Shaping a minibinder against Actinomyces glucokinase

This site on Actinomyces glucokinase asks a binder to handle two kinds of chemistry at once. Strands and loops present leucine, valine, isoleucine and glycine, a largely nonpolar surface, while right beside them arginines are mixed in with acidic residues. A charged side chain reaching for a partner here can easily meet a charge of its own sign. The binder is a helical miniprotein of 63 residues. All the structures and binding effects described here come from computation, with none measured in an experiment.

Target sequence: MAARWAVGVDVGGTTIKTVVSNAAGQAVLRRTDPTPHGAQEVVATVARVVSEVDADLEAGRVREGARALAPEEVVHPVGVDVPGIVDEDAGVAVLSVNLGWGRVPMRLDLERALGRPVSLGHDVRSGAWAESRWGAAGPHCVYLALGTGLAAAVVLDGRPVVSGGWAGEVGQMLVPDPDSPGSLARLEDVVSAGALARRWARSRPAGTRGRVVEEGALGVLREVERGDAEAARVWDTGLDALAELVARTACLLGPVDVVIGGGLAGAGRARLVEPLRNRVADLLTVCPPPRVLVAGLGPWSQALGSAGRALAASGEGG

Starting binder: MLSDEDARKLFKYLFKLLESDSEDDKRLARRAIREFLRMYDSDNDSPTIKELKKQGRKYLDSR

Co-folded model of the target and the binder:
């Protein structure tokens, strides 16, 4: 009778991740599907994926241990995250360069295609919320998504800070360019998984640069571990810039938990977490250094967050 | 990667933002153009993509 599960869909740049999960952040279905480009194509794909999940529920294939979930145990709203800039209140996907849209009434389009209410959300904010609730962090945290670029979300008292959709645009801030002294660069062009790879690639033979960039930040880290001085300079100056951001954030918000997600999180404790925290501590004179944590929910935090938002939306009607 | 048609649609929207009286719209468009230039940094870009990049750079330089 009482619904305890929700469908959460995270539309990523490459992969759509879908879960069926409960209020404790436990998923009984996890699936991935390729992300198409274009708003109409994304809507159609999400509708198809949700229809297939519904078919799996009807067929008894979605199971909690030995028990098949009844379709009535899944709440009617569907949580859907999209990348880019999202006006969650208006239900508008304002912009995605990667997926190729501008000012799309995404919530309405999804609701028409699904025949169900949709809780539209921003991918990084959903991930931050999920991490604050079920992951590595407490209810006060800053989530830093260090993937192709750098995005952030702030959670205070278990609630994401939205501030008109502008909160978290730290990657757009100008900082000193460590590769061109005297010049400025966007922070995300100095430190992100993509940026570290691109910066390192500049020192490589021109014919190898595409492959070097494709290997990403973990490729740079391998060269650091082999003792390459230029790789180490790229890595270290990236961490210096990130530490500046984190230290200022701590001075502004207090020493809230800092959660590292995205591809750069794979660098782990010894090469990323500890060196970052140490740098932050060196920049602070009064505020204690925050905990620096790797995202605890791995690649599913954003999908789990969207499902949790759908659960909350269904309870608000009650 | 976007098709030529999708890239044209995106840039039509971005140019509309750049022509707006809103400084916030203009900032959004410039951010999007910079992101596009980073993503399409290849000798293999289509003639359409190359032209859109050229037009985008012109707007960034003219600020």
């Amino acid at each position: 009778m009482a619904a305890r599960w929700a469908v959460g869909v995270d539309v990523g740049g490459t992969t759509i991740k879908t879960v069926v999960s409960n209020a404790a952040g436990q998923a009984v279905l996890r699936r991935t599907d390729p992300t198409p480009h274009g708003a109409q194509e994304v809507v159609a794909t999400v509708a198809r994926v949700v229809s297939e999940v519904d078919a799996d529920l009807e067929a008894g294939r979605v199971r909690e241990g030995a028990r098949a979930l009844a379709p009535e145990e899944v709440v009617h709203p569907v949580g859907v995250d999209v990348p880019g800039i999202v006006d969650e209140d208006a239900g508008v996907a304002v912009l995605s360069v990667n997926l190729g849209w501008g000012r799309v009434p995404m919530r309405l389009d999804l609701e028409r295609a699904l025949g169900r209410p949709v809780s539209l959300g921003h991918d990084v904010r959903s991930g931050a919320w999920a991490e604050s609730r079920w992951g590595a962090a407490g209810p006060h945290c800053v989530y830093l998504a260090l993937g192709t670029g750098l995005a952030a979300a702030v959670v205070l008292d278990g609630r994401p800070v939205v501030s008109g959709g502008w909160a978290g645009e730290v990657g757009q801030m100008l900082v000193p360019d460590p590769d061109s002294p005297g010049s400025l660069a966007r922070l995300e062009d100095v430190v992100s998984a993509g940026a570290l790879a691109r910066r390192w690639a500049r020192s490589r033979p021109a014919g190898t640069r595409g492959r070097v960039v494709e290997e990403g930040a973990l490729g740079v880290l391998r060269e650091v571990e082999r003792g390459d001085a230029e790789a180490a300079r790229v890595w270290d100056t990236g961490l210096d810039a990130l530490a500046e951001l984190v230290a200022r954030t701590a001075c502004l918000l207090g020493p809230v938990d800092v959660v590292i997600g995205g591809g750069l999180a794979g660098a782990g404790r010894a090469r990323l977490v500890e060196p970052l925290r140490n740098r932050v501590a060196d920049l602070l004179t009064v505020c204690p250094p925050p905990r620096v944590l790797v995202a605890g929910l791995g690649p599913w935090s954003q999908a789990l967050g969207s499902a949790g938002r759908a659960l909350a939306a269904s309870g608000e009607g009650g | 990667m976007l098709s030529d048609e999708d890239a044209r649609k995106l840039f039509k929207y971005l140019f509309k933002l750049l022509e707006s009286d809103s400084e916030d719209d203009k900032r959004l468009a410039r951010r999007a153009i910079r992101e596009f230039l980073r993503m399409y940094d290849s000798d293999n870009d289509s003639p359409t993509i190359k032209e859109l990049k050229k037009q985008g750079r012109k707007y960034l330089d003219s600020r």

In the starting model, the binder's Leu2 lies against target His37, Leu99 and Gly100. Its first helix sets Leu10 on target Val97, and Tyr13 on target Leu95, Gly102 and Arg103. From its second helix, Leu28, Ala32, Glu35, Phe36 and Met39 cover the target's Ile85, Leu95, Val97 and Asn98, while binder Arg31, Arg34 and Arg38 face the charged region. Each variant is made from, and compared with, the working design, meaning the best one so far. All swaps are in the binder.

The first variant changes Asp6 to Gln, and the predicted effect is positive. The aspartate, in the first helix, only grazes target His37. Glutamine rests against that histidine and forms a hydrogen bond to its backbone. It is one carbon longer than aspartate, and its neutral amide can donate hydrogen bonds as well as accept them, which probably lets it engage a loop that the shorter acid could hardly reach. Elsewhere, binder Arg38 now sits near the like charge of target Arg186. Gln6 joins the working design.

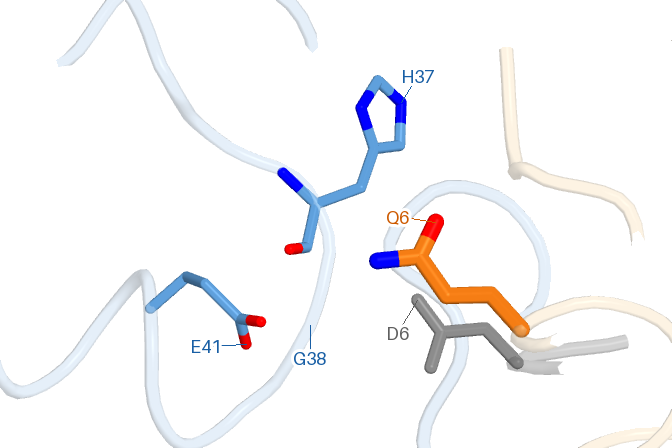
Binder Asp6 to Gln, with the old side chain in gray, the new one in orange, and target His37, Gly38 and Glu41 in blue. Only one of the repeated predictions is pictured each time, with dashes for its possible hydrogen bonds; the text counts only contacts that most of the models share.

Swapping Ser22 to Asp is predicted to be neutral. This position lies in the loop between the first two helices, and neither residue keeps up any contact with the target, so the added charge seems to have nothing to act on. The working design keeps its serine.

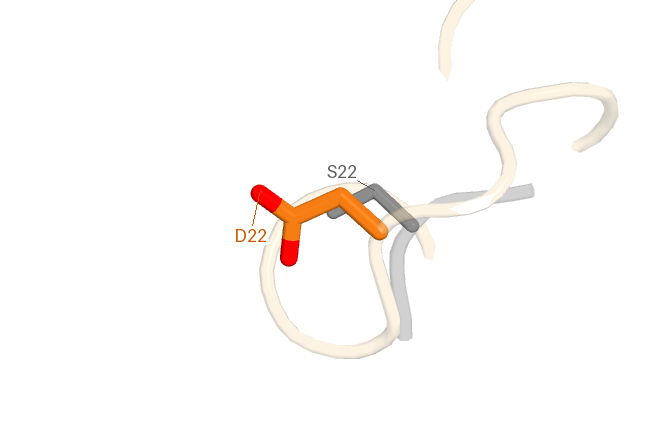
Binder Ser22 to Asp, with no target residue near enough to be drawn.

The next variant combines Leu2 to Met with Glu35 to Arg, and the predicted effect is strongly negative. Beforehand, binder Leu2 sits against target His37, Leu99 and Gly100, and binder Glu35 against target Val97. Afterward the binder cannot be placed reliably, so there are no new contacts to read. A flexible methionine may fit the target's loops less well, and another arginine on an already basic helix may be unwelcome near target Arg186. Either swap, or both, could be responsible, and neither is kept.

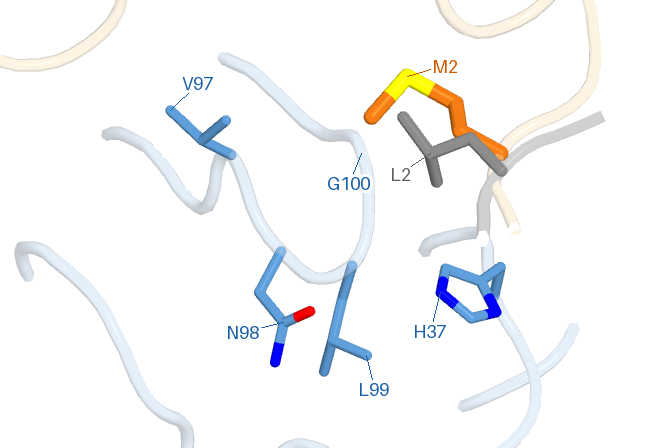
Binder Leu2 to Met beside target His37, Val97, Asn98, Leu99 and Gly100.

Tyr13 to Ser together with Arg31 to Leu is predicted to be deleterious. The tyrosine spans target Gly102 and Arg103, whereas serine reaches only the glycine. The binder's arginine lies along target Ile85 and Gln172 and forms a salt bridge with target Glu169; leucine loses the bridge and merely brushes the other two. New contacts appear elsewhere, with binder Leu10 meeting target Trp101, and binder Asp25 and Glu35 pairing with target Arg103 and Arg186 respectively, but they apparently do not compensate. Both swaps shorten a side chain and give up contact, so the cost cannot be assigned to one. The pair is dropped.

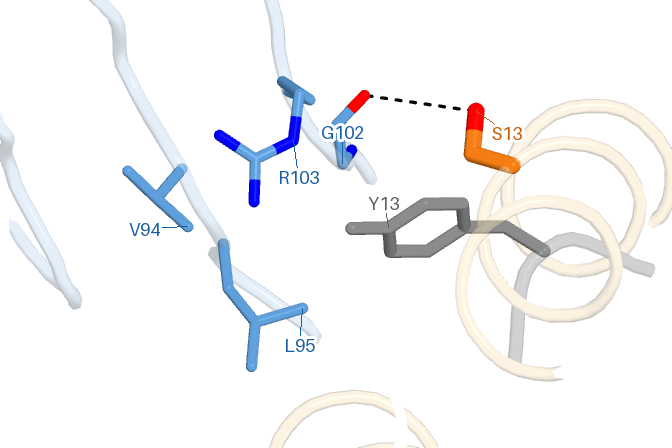
Binder Tyr13 to Ser, shown with target Val94, Leu95, Gly102 and Arg103.

For Arg38 to Asn, the predicted effect is negative. From the second helix, the arginine forms salt bridges with target Glu188 and Asp189, although it also comes close to target Arg186 and Arg198. Asparagine, short and uncharged, escapes that repulsion but gives up the bridges, leaving only a glancing contact with target Arg186. The likely reading is that attraction to the acids outweighs the nearby positive charges. A new contact between binder Met39 and target Val97 does not rescue the variant, and Arg38 stays.

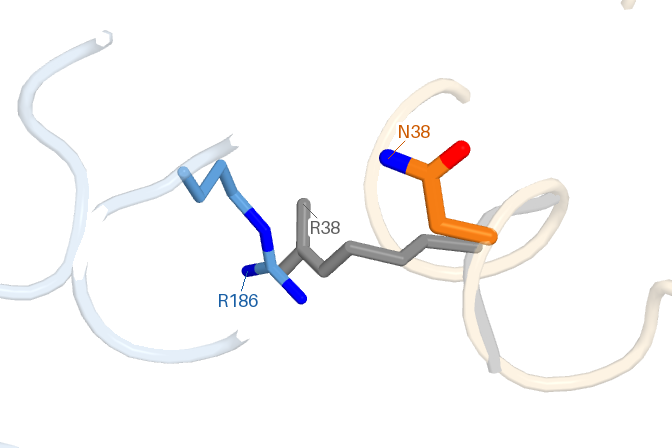
Binder Arg38 to Asn near target Arg186, with the old binder laid onto the new pose.

Changing Arg31 to Lys makes no appreciable difference to predicted binding. Lysine still leans on target Gln172, but it loses both the contact with target Ile85 and the salt bridge to target Glu169. That suggests the bridge is worth little here, as is often true of surface ion pairs whose partners are equally well served by water. The working design is unchanged.

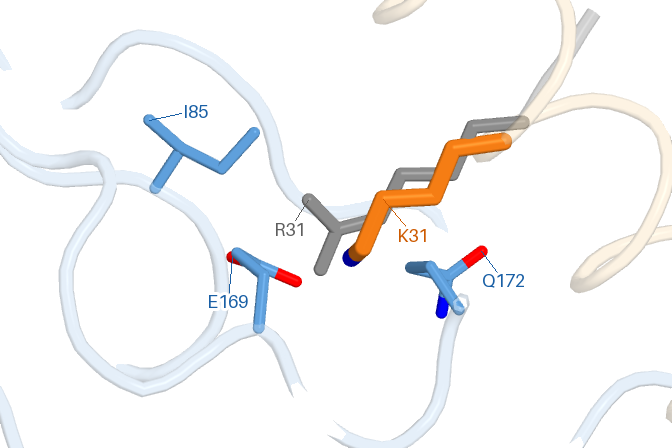
Binder Arg31 to Lys among target Ile85, Glu169 and Gln172.

Leu2 to Ile is predicted to be deleterious. Both isomers touch target His37, Leu99 and Gly100, so the contacts do not explain the loss. Isoleucine branches closer to the backbone, which might alter how the binder's N-terminal segment settles against the target, but that is conjecture. Leucine is retained.

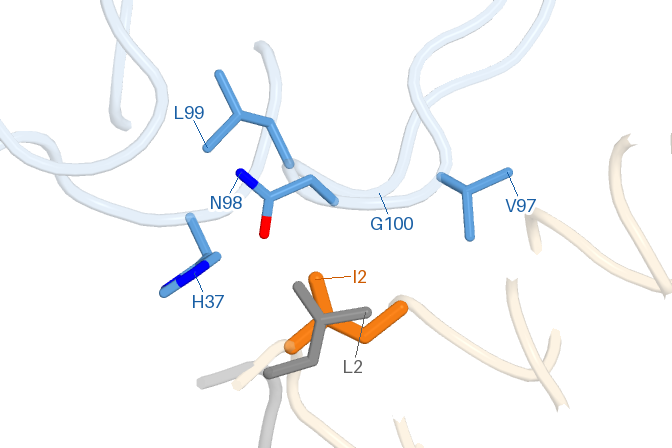
Binder Leu2 to Ile, with target His37 and the loop from Val97 to Gly100.

With Arg31 to Phe, the predicted effect is positive. The ring keeps the contact with target Gln172 and gains one with target Leu95, while those with target Ile85 and Glu169 go. Leu95 is part of the target's nonpolar patch under the second helix, and a broad, rigid hydrophobic group plausibly does more by covering it than arginine did by pairing with an acid. Binder Glu35 also gains a salt bridge to target Arg186, which may contribute, though it now lies near the like charge of target Glu188. The working design takes on Phe31 alongside Gln6.

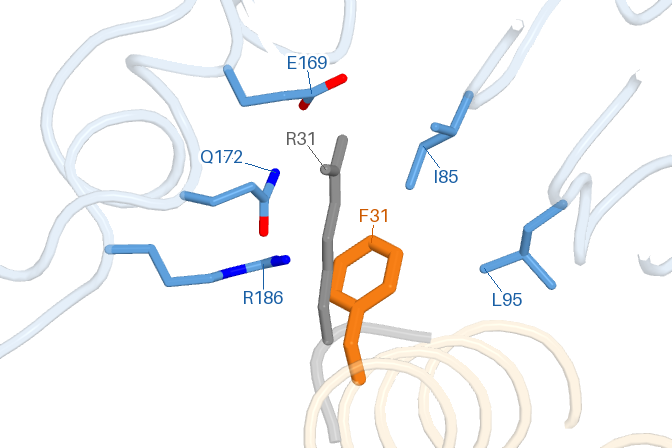
Binder Arg31 to Phe, surrounded by target Ile85, Leu95, Glu169, Gln172 and Arg186.

A variant carrying Tyr13 to His is predicted to be neutral. Histidine lies against target Gly102 and Arg103 just as tyrosine does. Glycine leaves the backbone exposed and arginine offers a long, flat-ended side chain, so a planar ring of either size seems able to cover this spot. With nothing gained, the swap is not carried forward.

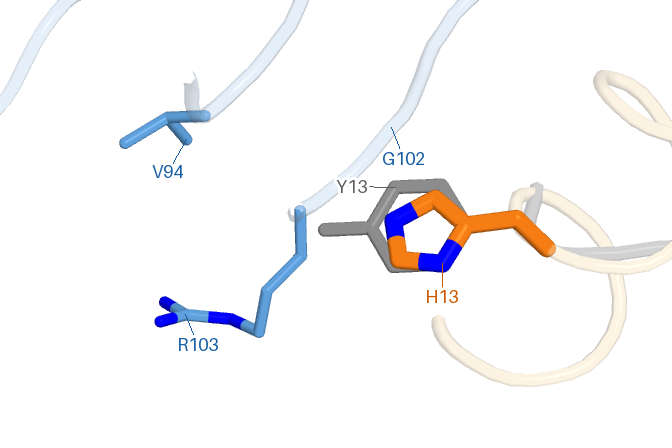
Binder Tyr13 to His next to target Val94, Gly102 and Arg103.

Asp24 to Gly leaves the prediction essentially where it was. The position is near the start of the second helix and has no lasting contact with the target in either form. Glycine often weakens a helix, but no such cost is evident here, perhaps because helix ends are more forgiving. Asp24 remains.

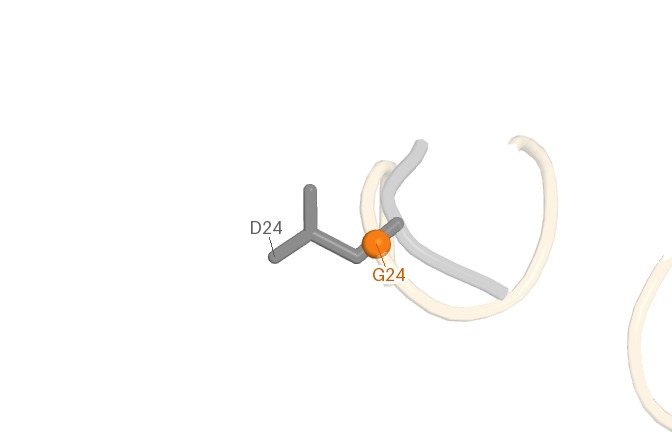
Binder Asp24 to Gly, where no target residue lies within drawing range.

Pairing Met1 to Leu with Leu28 to Gly is predicted to be severely deleterious. In the working design, the backbone of binder Met1 forms a hydrogen bond to target His37, and binder Leu28 rests on target Leu95. The variant yields no trustworthy arrangement of the two proteins. Chemically the glycine is the stronger suspect, since it strips a hydrophobic side chain from the interface and may loosen the second helix, whereas a backbone hydrogen bond should not need methionine. The swaps come together, however, so that suspicion is unproven. Both are discarded.

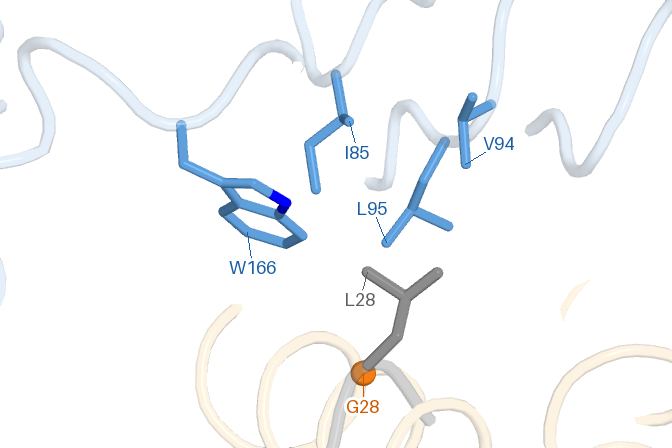
Binder Leu28 to Gly, facing target Ile85, Val94, Leu95 and Trp166.

Tyr13 to Phe, made along with Asp45 to Tyr, is predicted to be beneficial. Phenylalanine covers target Gly102 and Arg103 as tyrosine did, and binder position 45, in a loop, has no persistent contact before or after. The visible gain is a salt bridge between binder Asp25 and target Arg103. Losing the tyrosine hydroxyl might let that arginine settle differently, or removing the loop's negative charge might act indirectly; the credit cannot be divided. Both swaps enter the working design.

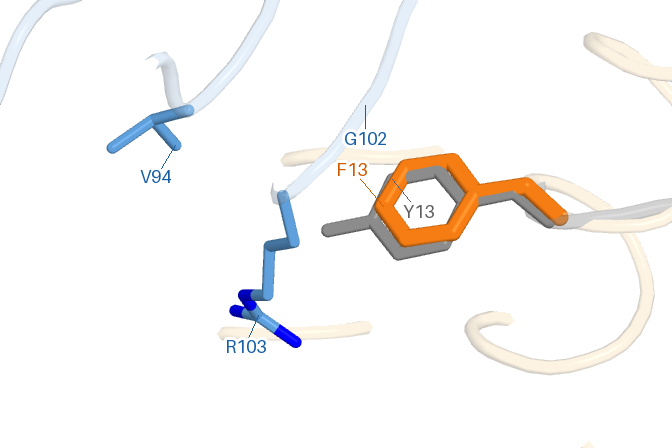
Binder Tyr13 to Phe alongside target Val94, Gly102 and Arg103.

The predicted effect of Phe31 to Leu is negative. Where the ring lies against target Leu95 and Gln172, leucine loses the former and scarcely reaches the latter. It made similarly thin contact when it replaced arginine here earlier. Hydrophobicity alone therefore seems insufficient, and the position probably needs a side chain long or broad enough to span the gap. Phe31 is kept.

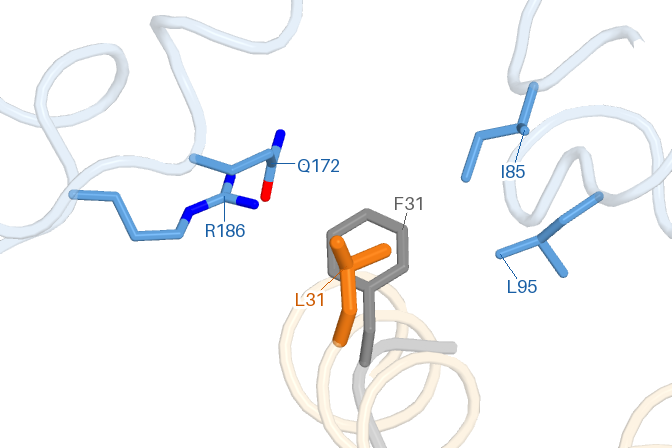
Binder Phe31 to Leu, drawn with target Ile85, Leu95, Gln172 and Arg186.

Turning Met39 to Ile is predicted to be neutral. Both side chains reach from the second helix to target Val97 and Asn98, suggesting that this spot accepts a medium-sized nonpolar residue whether straight or branched. The working design holds on to methionine.

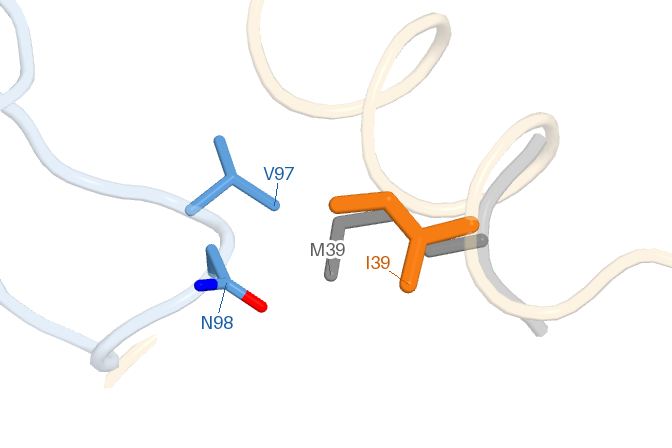
Binder Met39 to Ile beside target Val97 and Asn98.

Arg63 to Gln has a negligible predicted effect. This is the binder's C-terminal residue, and neither version engages the target in a sustained way, so removing its charge presumably changes little at the interface. The swap is not adopted.

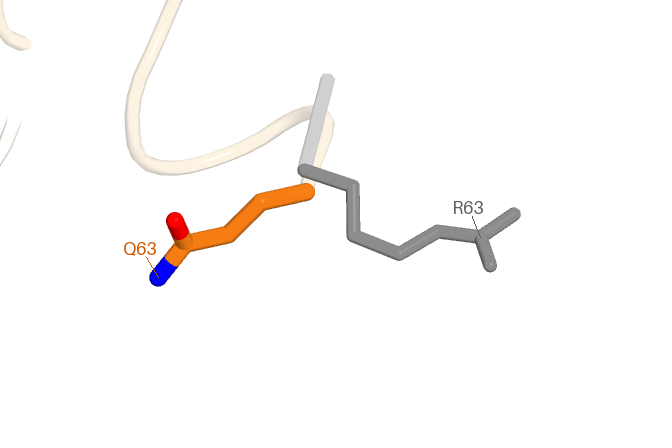
Binder Arg63 to Gln, with no target residue close enough to appear.

Exchanging Arg38 to Lys is predicted to be neutral. In the working design, the arginine bridges to target Asp189 and lies against target Arg186 despite their like charges. Lysine pairs with target Glu188 and Asp189 while sitting near target Arg186 and Arg198. Set beside the loss with asparagine, this suggests that a positive charge on a long side chain is what counts, and either basic residue supplies it. Arg38 stays in place.

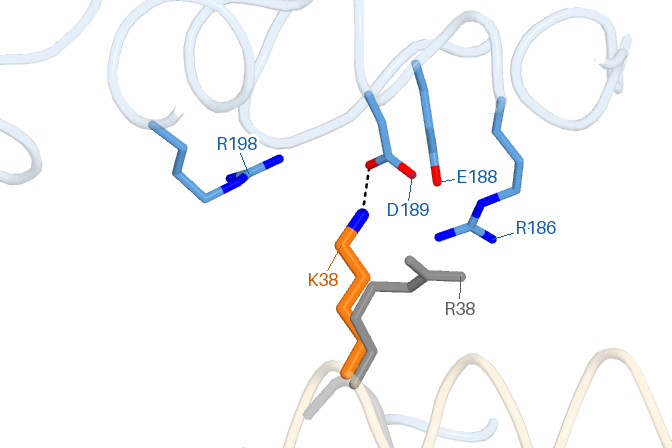
Binder Arg38 to Lys among target Arg186, Glu188, Asp189 and Arg198.

The best design overall carries Asp6 to Gln, Tyr13 to Phe, Arg31 to Phe and Asp45 to Tyr. Relative to the start, their combined predicted effect is strongly positive, and the interface is modelled with confidence.

Final binder: MLSDEQARKLFKFLFKLLESDSEDDKRLARFAIREFLRMYDSDNYSPTIKELKKQGRKYLDSR

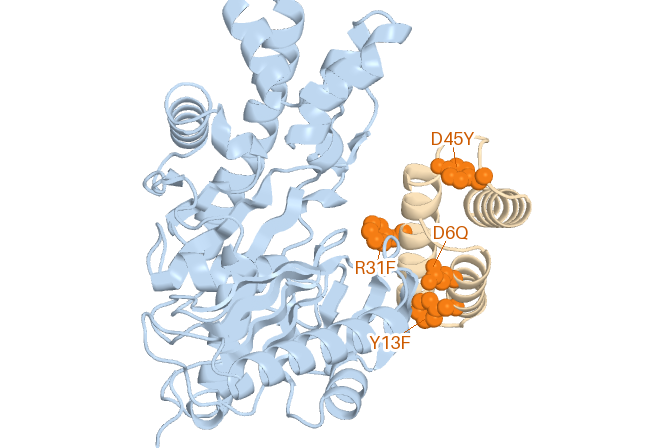
The whole final complex, with the target in pale blue, the binder in pale orange, and the side chains that differ from the start as orange spheres.

What the predictions favor against this target is a well-filled nonpolar center with polar contacts at its edges. Binder Leu28, Phe31 and Ala32 gather around target Leu95, while binder Leu10, Phe36 and Met39 cover target Val97, although positions 10, 32 and 36 are never varied. Binder position 31 does best with an aromatic ring, ahead of arginine, lysine or leucine, and position 39 takes methionine or isoleucine. Over target Gly102 and Arg103, a flat ring at binder position 13 fits, with no apparent need for a hydroxyl. Near target His37, the models prefer leucine at binder position 2 and a glutamine at position 6 that can reach the target's backbone.

On the charged side, they favor a long basic residue at binder position 38 for target Glu188 and Asp189, and the best design also pairs binder Asp25 with target Arg103 and binder Glu35 with target Arg186. The predictions argue against isoleucine at binder position 2, leucine at 31 and a short neutral residue at 38. Serine at 13, glycine at 28 and arginine at 35 also deserve caution, although each is seen only with a second swap. Single swaps at binder positions 22, 24 and 63, away from the interface, offer no predicted gain.